User: The target is a PilT protein domain protein from Methanoplanus, possibly just one domain of it, and the binder is a nanobody.

Target sequence: MIILDTTFLIDLLSEKKGAIRFLEEIEDKDELITTTFVNILELHKGAFRSRQTINELDKIDKFLEKFDYLDFTDEIFIIFGKLSAYLKSNGRPIGQFDELIASIALYNDAAVVTNNTKDFSRVPNLKIINH

Starting design: QVQLVESGGGLVQAGGSLRLSCAASGSTIDNKVIGWYRQAPGKQRELVAAIFNGDGTEYADSVKGRFTISRDNAKNTVYLQMNSLKPGDTAVYYCNLDTFYKYGLITYWGQGTQVTVSS

In silico complex, binder last:
Amino acid sequence: MIILDTTFLIDLLSEKKGAIRFLEEIEDKDELITTTFVNILELHKGAFRSRQTINELDKIDKFLEKFDYLDFTDEIFIIFGKLSAYLKSNGRPIGQFDELIASIALYNDAAVVTNNTKDFSRVPNLKIINH
Amino acid sequence: QVQLVESGGGLVQAGGSLRLSCAASGSTIDNKVIGWYRQAPGKQRELVAAIFNGDGTEYADSVKGRFTISRDNAKNTVYLQMNSLKPGDTAVYYCNLDTFYKYGLITYWGQGTQVTVSS
């Protein structure tokens, strides 16, 4: 299972050639490709801060016609609490949305496709793919 | 069973060098958080160095510029190169491995290796 992080989704929805090629390459592999509800929240947050809000929302809607996202489950409560405490106690904080994304990825044994490798690298056992 | 085995400790004169090894078995190291810690008699265990996925590193201020953490994923081994050693570096050195399985954090510890720096 592969989770597309917000940094990759922004490039993909902006039609950057590198992101399109990368998506084609991973689609040729027998892997489930998805994202999380947290990533969809971040995309909507960006859309309502844009001068082109309607165009950005249309891009998100078209993406969701082809791809699903992982929703919240009760198991994520425990994983998130433990991960957040671990990161804080070791002086290695990451953004709260990144903690949620990492928790969902750990629960699903998924790899995260992201440019934010510095922050995600602090999460033990997380599989990370730089794009 | 995950096991961590430290080696390479010993007695060395101030200004000398040592290389510690932490050999892992029962787990891969390539996406784990691996750390070196030390504990002097009567003191709390303190972080010396850590290495993350993608080879990002972190060092205690007291060892920056003198110590280097590295790993060899093919040998499943983490190293601590210690240069310009001082008597204050005298401690038992432990490696640890932090991992996260579906429902929790798990931390494994080695047995430790003694480093003694004489003046």

How does this design sit on the target?

Reply: All structures and outcomes here come from computation and are not laboratory findings. Residues are numbered sequentially along each chain, not by an antibody scheme.

All three binding loops take part. In CDR1, Asn31 and Lys32 hydrogen-bond to target Asn125, and Val33 rests on target Pro124. In CDR2, Phe52 lies against target Arg92 and Ser121, Asn53 bonds to the target backbone, and Glu58 pairs with target Arg92. In CDR3, Asp98 hydrogen-bonds to target Tyr86, while Phe100, Tyr103 and Leu105 cover a mostly helical surface.

User: What does N53V do?

Reply: Binder Asn53 touches target Ser121 and hydrogen-bonds to the backbone of target Leu126. With valine, the variant ranks lower than the start. Val53 meets target Ser121 and Ile128 and forms a main-chain bond with that serine, but this apparently does not repay the lost bond to Leu126.

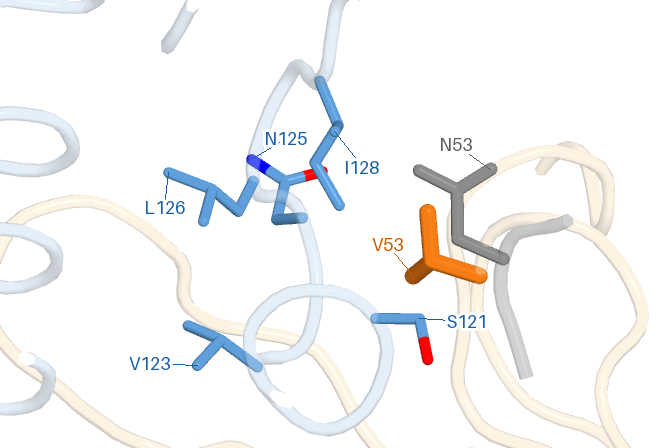
N53V near target Ser121, Leu126 and Ile128, with the old side chain gray, the new one orange and target residues blue. Here and below, any dashes link polar atoms that lie close in one sampled model; a bond that most other predictions lack is treated as absent in the text.

User: And F100N, in CDR3?

Reply: The binder's Phe100 sits against target Ile79 and Leu106, with a backbone hydrogen bond to target Asn125. The modelled interface deteriorates sharply. No reliable placement emerges for this variant, but a small polar amide is probably a poor substitute for a ring against two hydrophobic side chains.

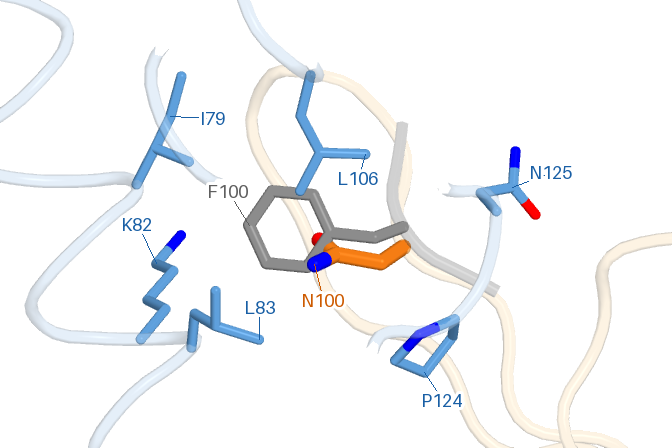
F100N with target Ile79, Leu106 and Asn125.

User: What about G104P?

Reply: Binder Gly104 only grazes target Lys82. Proline here ranks far lower, and the prediction cannot settle on a bound arrangement. With so little contact to lose, the likely cause is loop shape, since proline forbids many backbone angles that glycine allows.

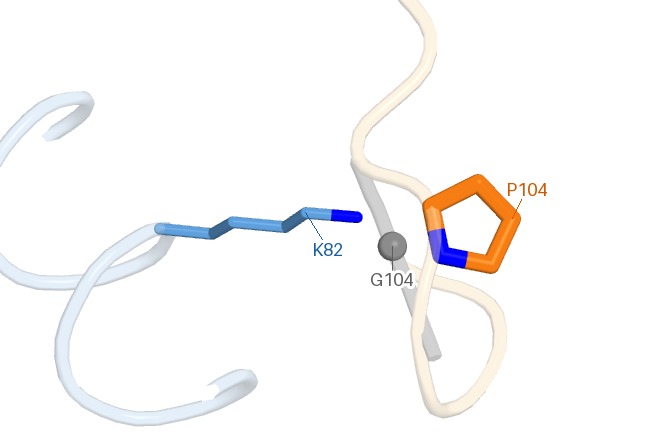
G104P beside target Lys82.

User: How does K32Y fare?

Reply: Lys32 of the binder hydrogen-bonds to target Asn125. The tyrosine variant ranks far below the start. Its position on the target is uncertain, so I can only suggest that a stiff, bulky ring fails to reproduce the flexible lysine's polar contact.

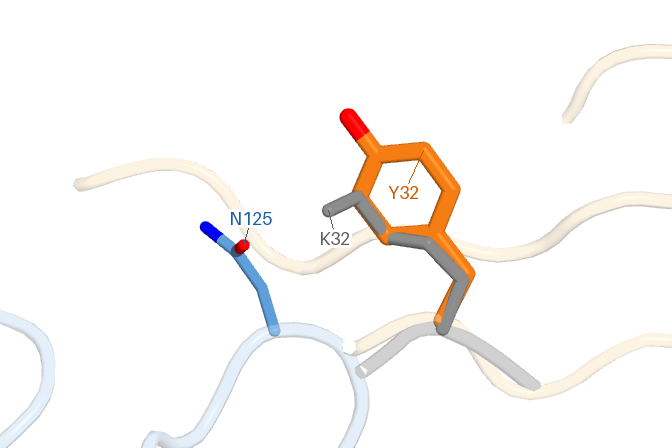
K32Y next to target Asn125.

User: What happens with E58Y?

Reply: Binder Glu58 forms a salt bridge with target Arg92. The change makes the modelled interface deteriorate severely, leaving no dependable pose. Tyrosine is neutral, so the loss of the charge pair is a plausible cause.

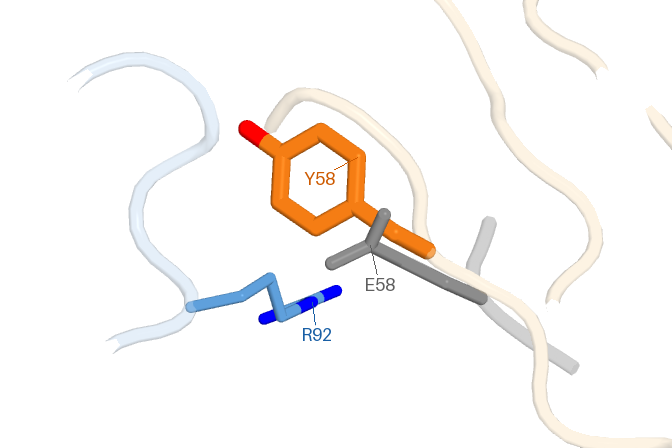
E58Y and target Arg92.

User: Back in CDR1, what does N31H do?

Reply: Binder Asn31 lies against target Asn125 and hydrogen-bonds to its backbone through both main chain and side chain. Histidine ranks much lower. It keeps the packing and main-chain bond, and binder Asn53 gains a backbone bond with target Ser121, but the side-chain bond disappears. The ring presumably cannot place a donor where the amide does.

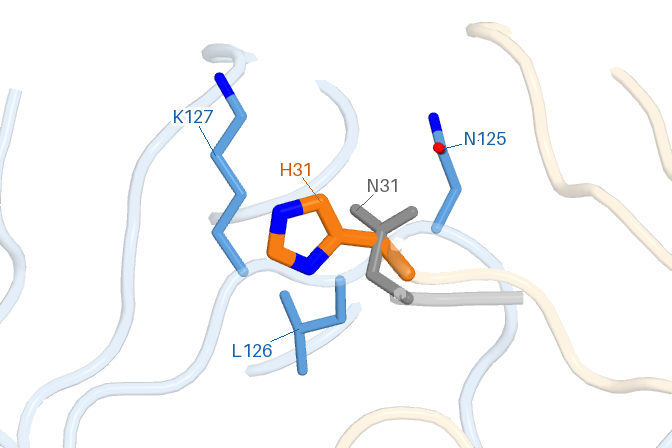
N31H alongside target Asn125, Leu126 and Lys127.

User: And N53I?

Reply: This again replaces the binder asparagine that touches target Ser121 and bonds to target Leu126. The variant ranks far lower and has no trustworthy placement. Like valine, isoleucine lacks a hydrogen-bonding side chain, and its extra bulk may add crowding.

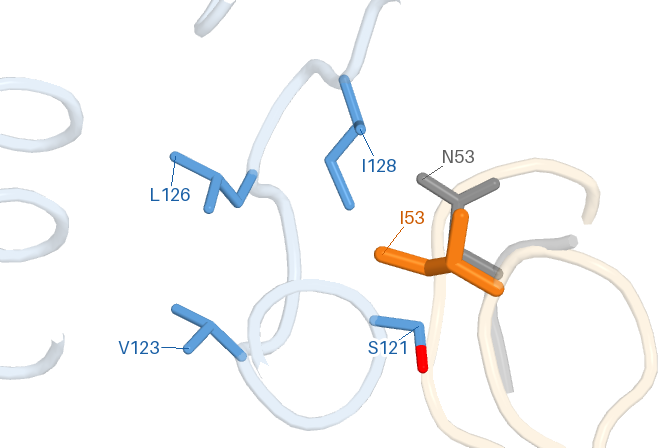
N53I among target Ser121, Leu126 and Ile128.

User: What comes of G56I?

Reply: Gly56, in the binder's CDR2, has no consistent contact with the target. With isoleucine, the modelled interface improves. Ile56 reaches target Lys118, probably resting on the hydrocarbon stretch of its side chain and burying surface that glycine leaves open. G56I is carried forward, and this variant becomes the current lead.

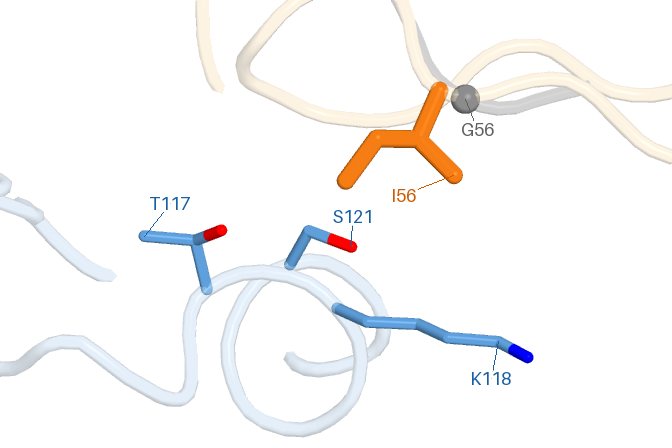
G56I with target Thr117, Lys118 and Ser121.

User: How does N53V behave with Ile56 in place?

Reply: Binder Asn53 still touches target Ser121 and bonds to the backbone of target Leu126. The variant ranks far below the current lead. Valine again trades that bond for contact with target Ile128 and a main-chain bond with Ser121. Binder Ile56 also shifts from target Lys118 to Thr117 and Ser121, binder Asp98 leaves target Pro124, and binder Thr99 gains a bond to target Asn125. Disturbing the Ile56 contact may compound the cost of losing the amide.

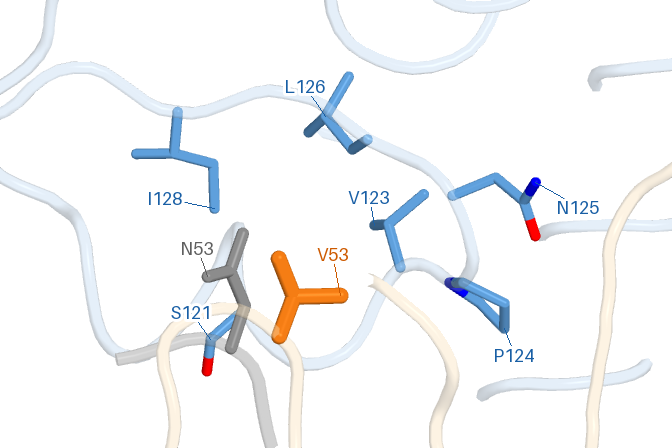
N53V near target Ser121, Pro124, Leu126 and Ile128.

User: What about L105I?

Reply: In the current lead, Leu105 contacts target Leu83, Tyr86 and Pro124. Its isomer ranks higher. Ile105 keeps Tyr86 and Pro124 but gives up Leu83. Binder Tyr103 gains contact with target Glu75, and binder Phe100 exchanges its backbone bond to target Asn125 for packing. Branching nearer the backbone may seat CDR3 better, though the contacts offer no clear explanation. The current lead now carries G56I and L105I.

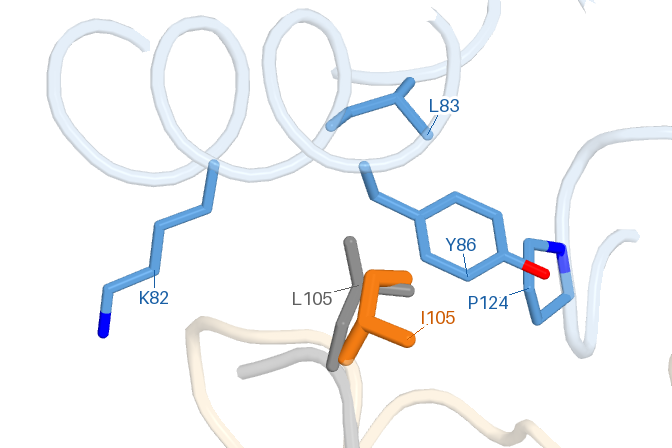
L105I with target Leu83, Tyr86 and Pro124.

User: How does I29V turn out?

Reply: Binder Ile29 makes no lasting target contact. The modelled interface deteriorates when it is shortened. Valine makes none either, yet binder Asn31 and Lys32 lose hydrogen bonds to target Asn125, and binder Asn53 loses the contact it has with target Ile128 in the current lead. New bonds from binder Asn53, Thr99 and Phe100 do not compensate. Ile29 may support CDR1 from within.

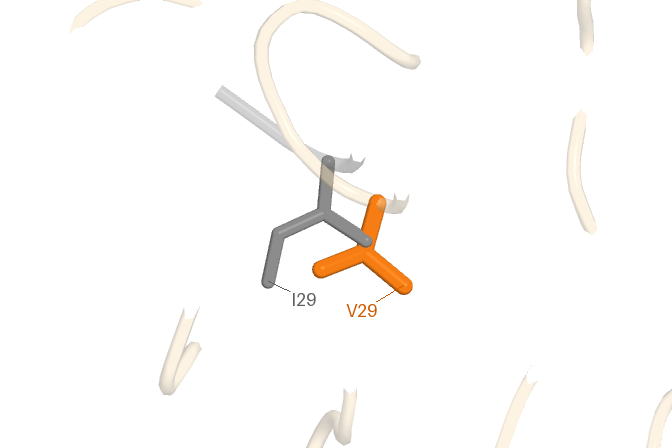
I29V, with no target residue close enough to draw.

User: And Y103F?

Reply: Binder Tyr103 leans on target Glu75, Ile79 and Tyr107. The ranking is essentially unchanged, so the current lead keeps tyrosine. Phenylalanine touches the same residues, suggesting that the ring does the work and the hydroxyl adds little.

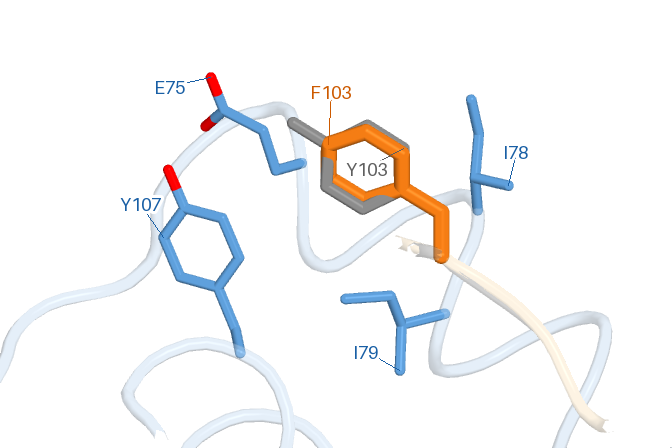
Y103F beside target Glu75, Ile79 and Tyr107.

User: What does E58I do?

Reply: It replaces the binder glutamate paired with target Arg92. This variant ranks far lower, with no well-defined bound position. A hydrocarbon side chain cannot balance the arginine's charge, which likely accounts for the drop.

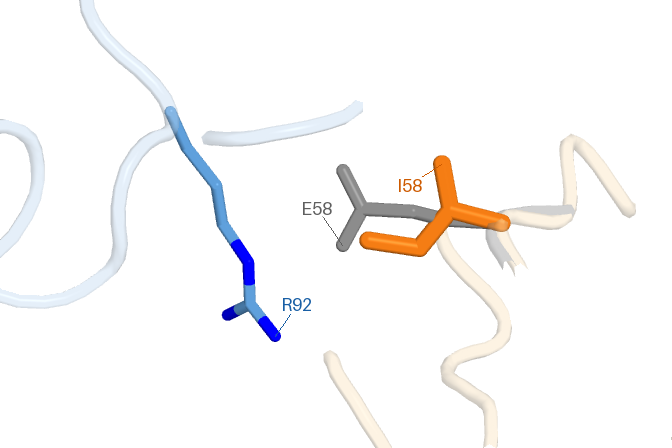
E58I next to target Arg92.

User: And E58L?

Reply: The same salt bridge to target Arg92 is at stake. The modelled interface deteriorates greatly, and the placement is again unresolved. Tyrosine, isoleucine and leucine differ in shape but fare alike, which points to the missing carboxylate.

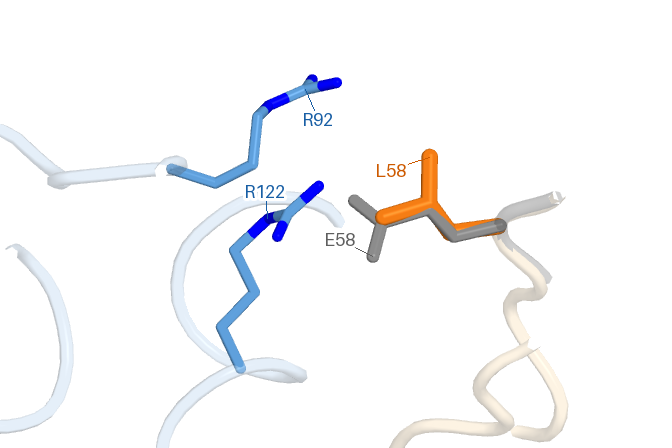
E58L with target Arg92 and Arg122.

User: What happens with N31G?

Reply: Binder Asn31 holds target Asn125 through packing and through main-chain and side-chain bonds. Glycine ranks lower. Only the main-chain bond survives, and binder Lys32, Asn53 and Asp98 also shed contacts, although binder Thr99 and Phe100 gain bonds to target Asn125. Backbone pairing alone appears to be insufficient.

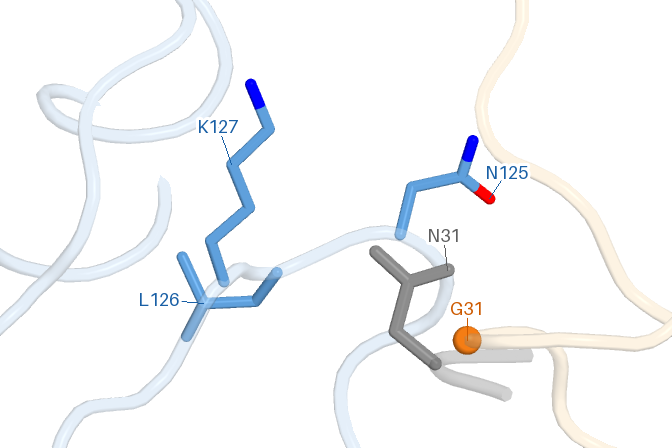
N31G near target Asn125, Leu126 and Lys127.

User: How about N31K?

Reply: This swaps out the same amide that bonds to the backbone of target Asn125. The variant ranks below the current lead. Lys31 keeps the packing and main-chain bond and also reaches target Lys127, while contacts elsewhere shift as with glycine. Histidine, glycine and lysine all lose the side-chain bond, making it the likeliest reason asparagine is preferred.

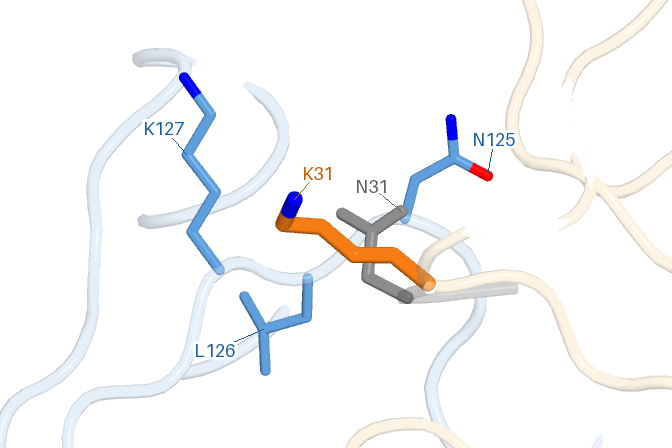
N31K alongside target Asn125 and Lys127.

User: What does T99M do?

Reply: Binder Thr99 just brushes target Pro124 and Asn125. Methionine ranks about level with it and is not kept. Its contact is equally faint. Binder Phe100 regains its backbone bond to target Asn125, while binder Lys32, Asn53 and Asp98 lose contacts. This side chain seems peripheral, and evidently not every shift in contacts moves the ranking.

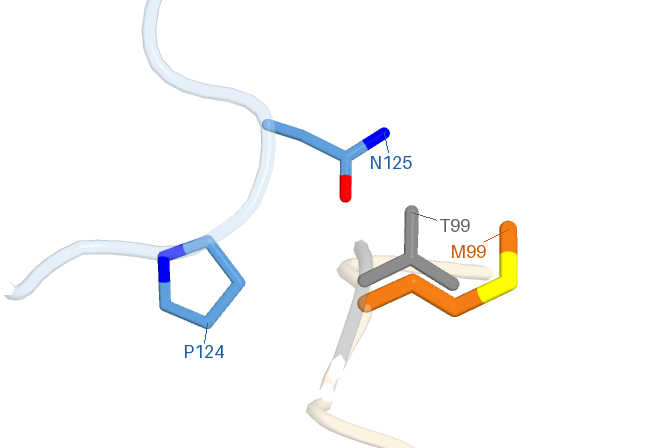
T99M with target Pro124 and Asn125.

User: And I56P?

Reply: Binder Ile56 rests against target Lys118. With proline, the modelled interface deteriorates. Pro56 only skims target Ser121, and binder Phe52 loses its contact with target Arg122. Proline probably lacks the reach of isoleucine and may also bend CDR2, so Ile56 stays.

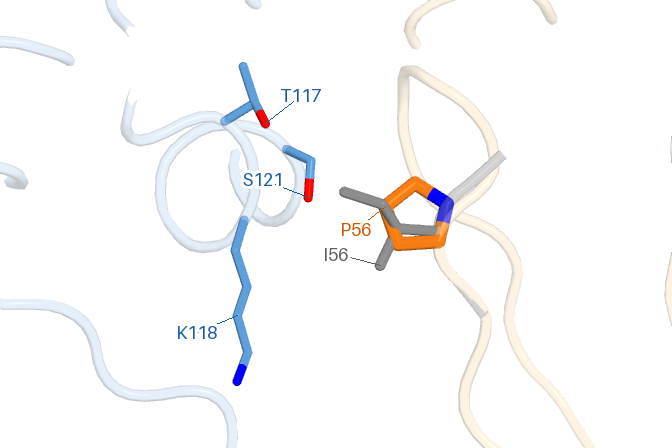
I56P near target Thr117, Lys118 and Ser121.

User: Which design is best overall?

Reply: The one carrying G56I and L105I. It ranks far higher than the start, and its interface is predicted with confidence.

Final design: QVQLVESGGGLVQAGGSLRLSCAASGSTIDNKVIGWYRQAPGKQRELVAAIFNGDITEYADSVKGRFTISRDNAKNTVYLQMNSLKPGDTAVYYCNLDTFYKYGIITYWGQGTQVTVSS

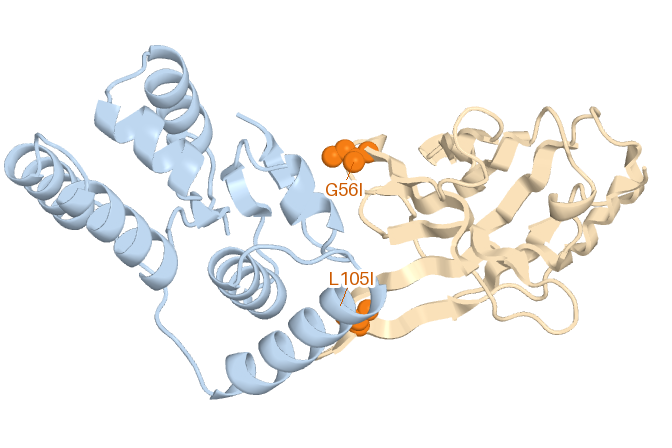
The whole final complex, with the target pale blue, the binder pale orange and the side chains from G56I and L105I as orange spheres.

User: What does this target want from a binder?

Reply: The predictions favor precise polar anchors: binder Asn31 and Asn53 bonding to the target backbone at Asn125 and Leu126, binder Lys32 beside target Asn125, and a negative charge at binder position 58 facing target Arg92.

Around these, they favor hydrophobic contact from the binder: Phe100 on target Ile79 and Leu106, Ile56 on target Lys118, Ile105 on target Tyr86 and Pro124, and either tyrosine or phenylalanine at 103. Binder Val33, Phe52 and Asp98 also sit in the interface, though no variant tests them, and position 99 tolerates methionine.

They disfavor trading the polar anchors for hydrophobic bulk, replacing binder Phe100 with a small polar residue, putting proline at binder position 56 or 104, and trimming binder Ile29, which seems to matter without a steady contact of its own.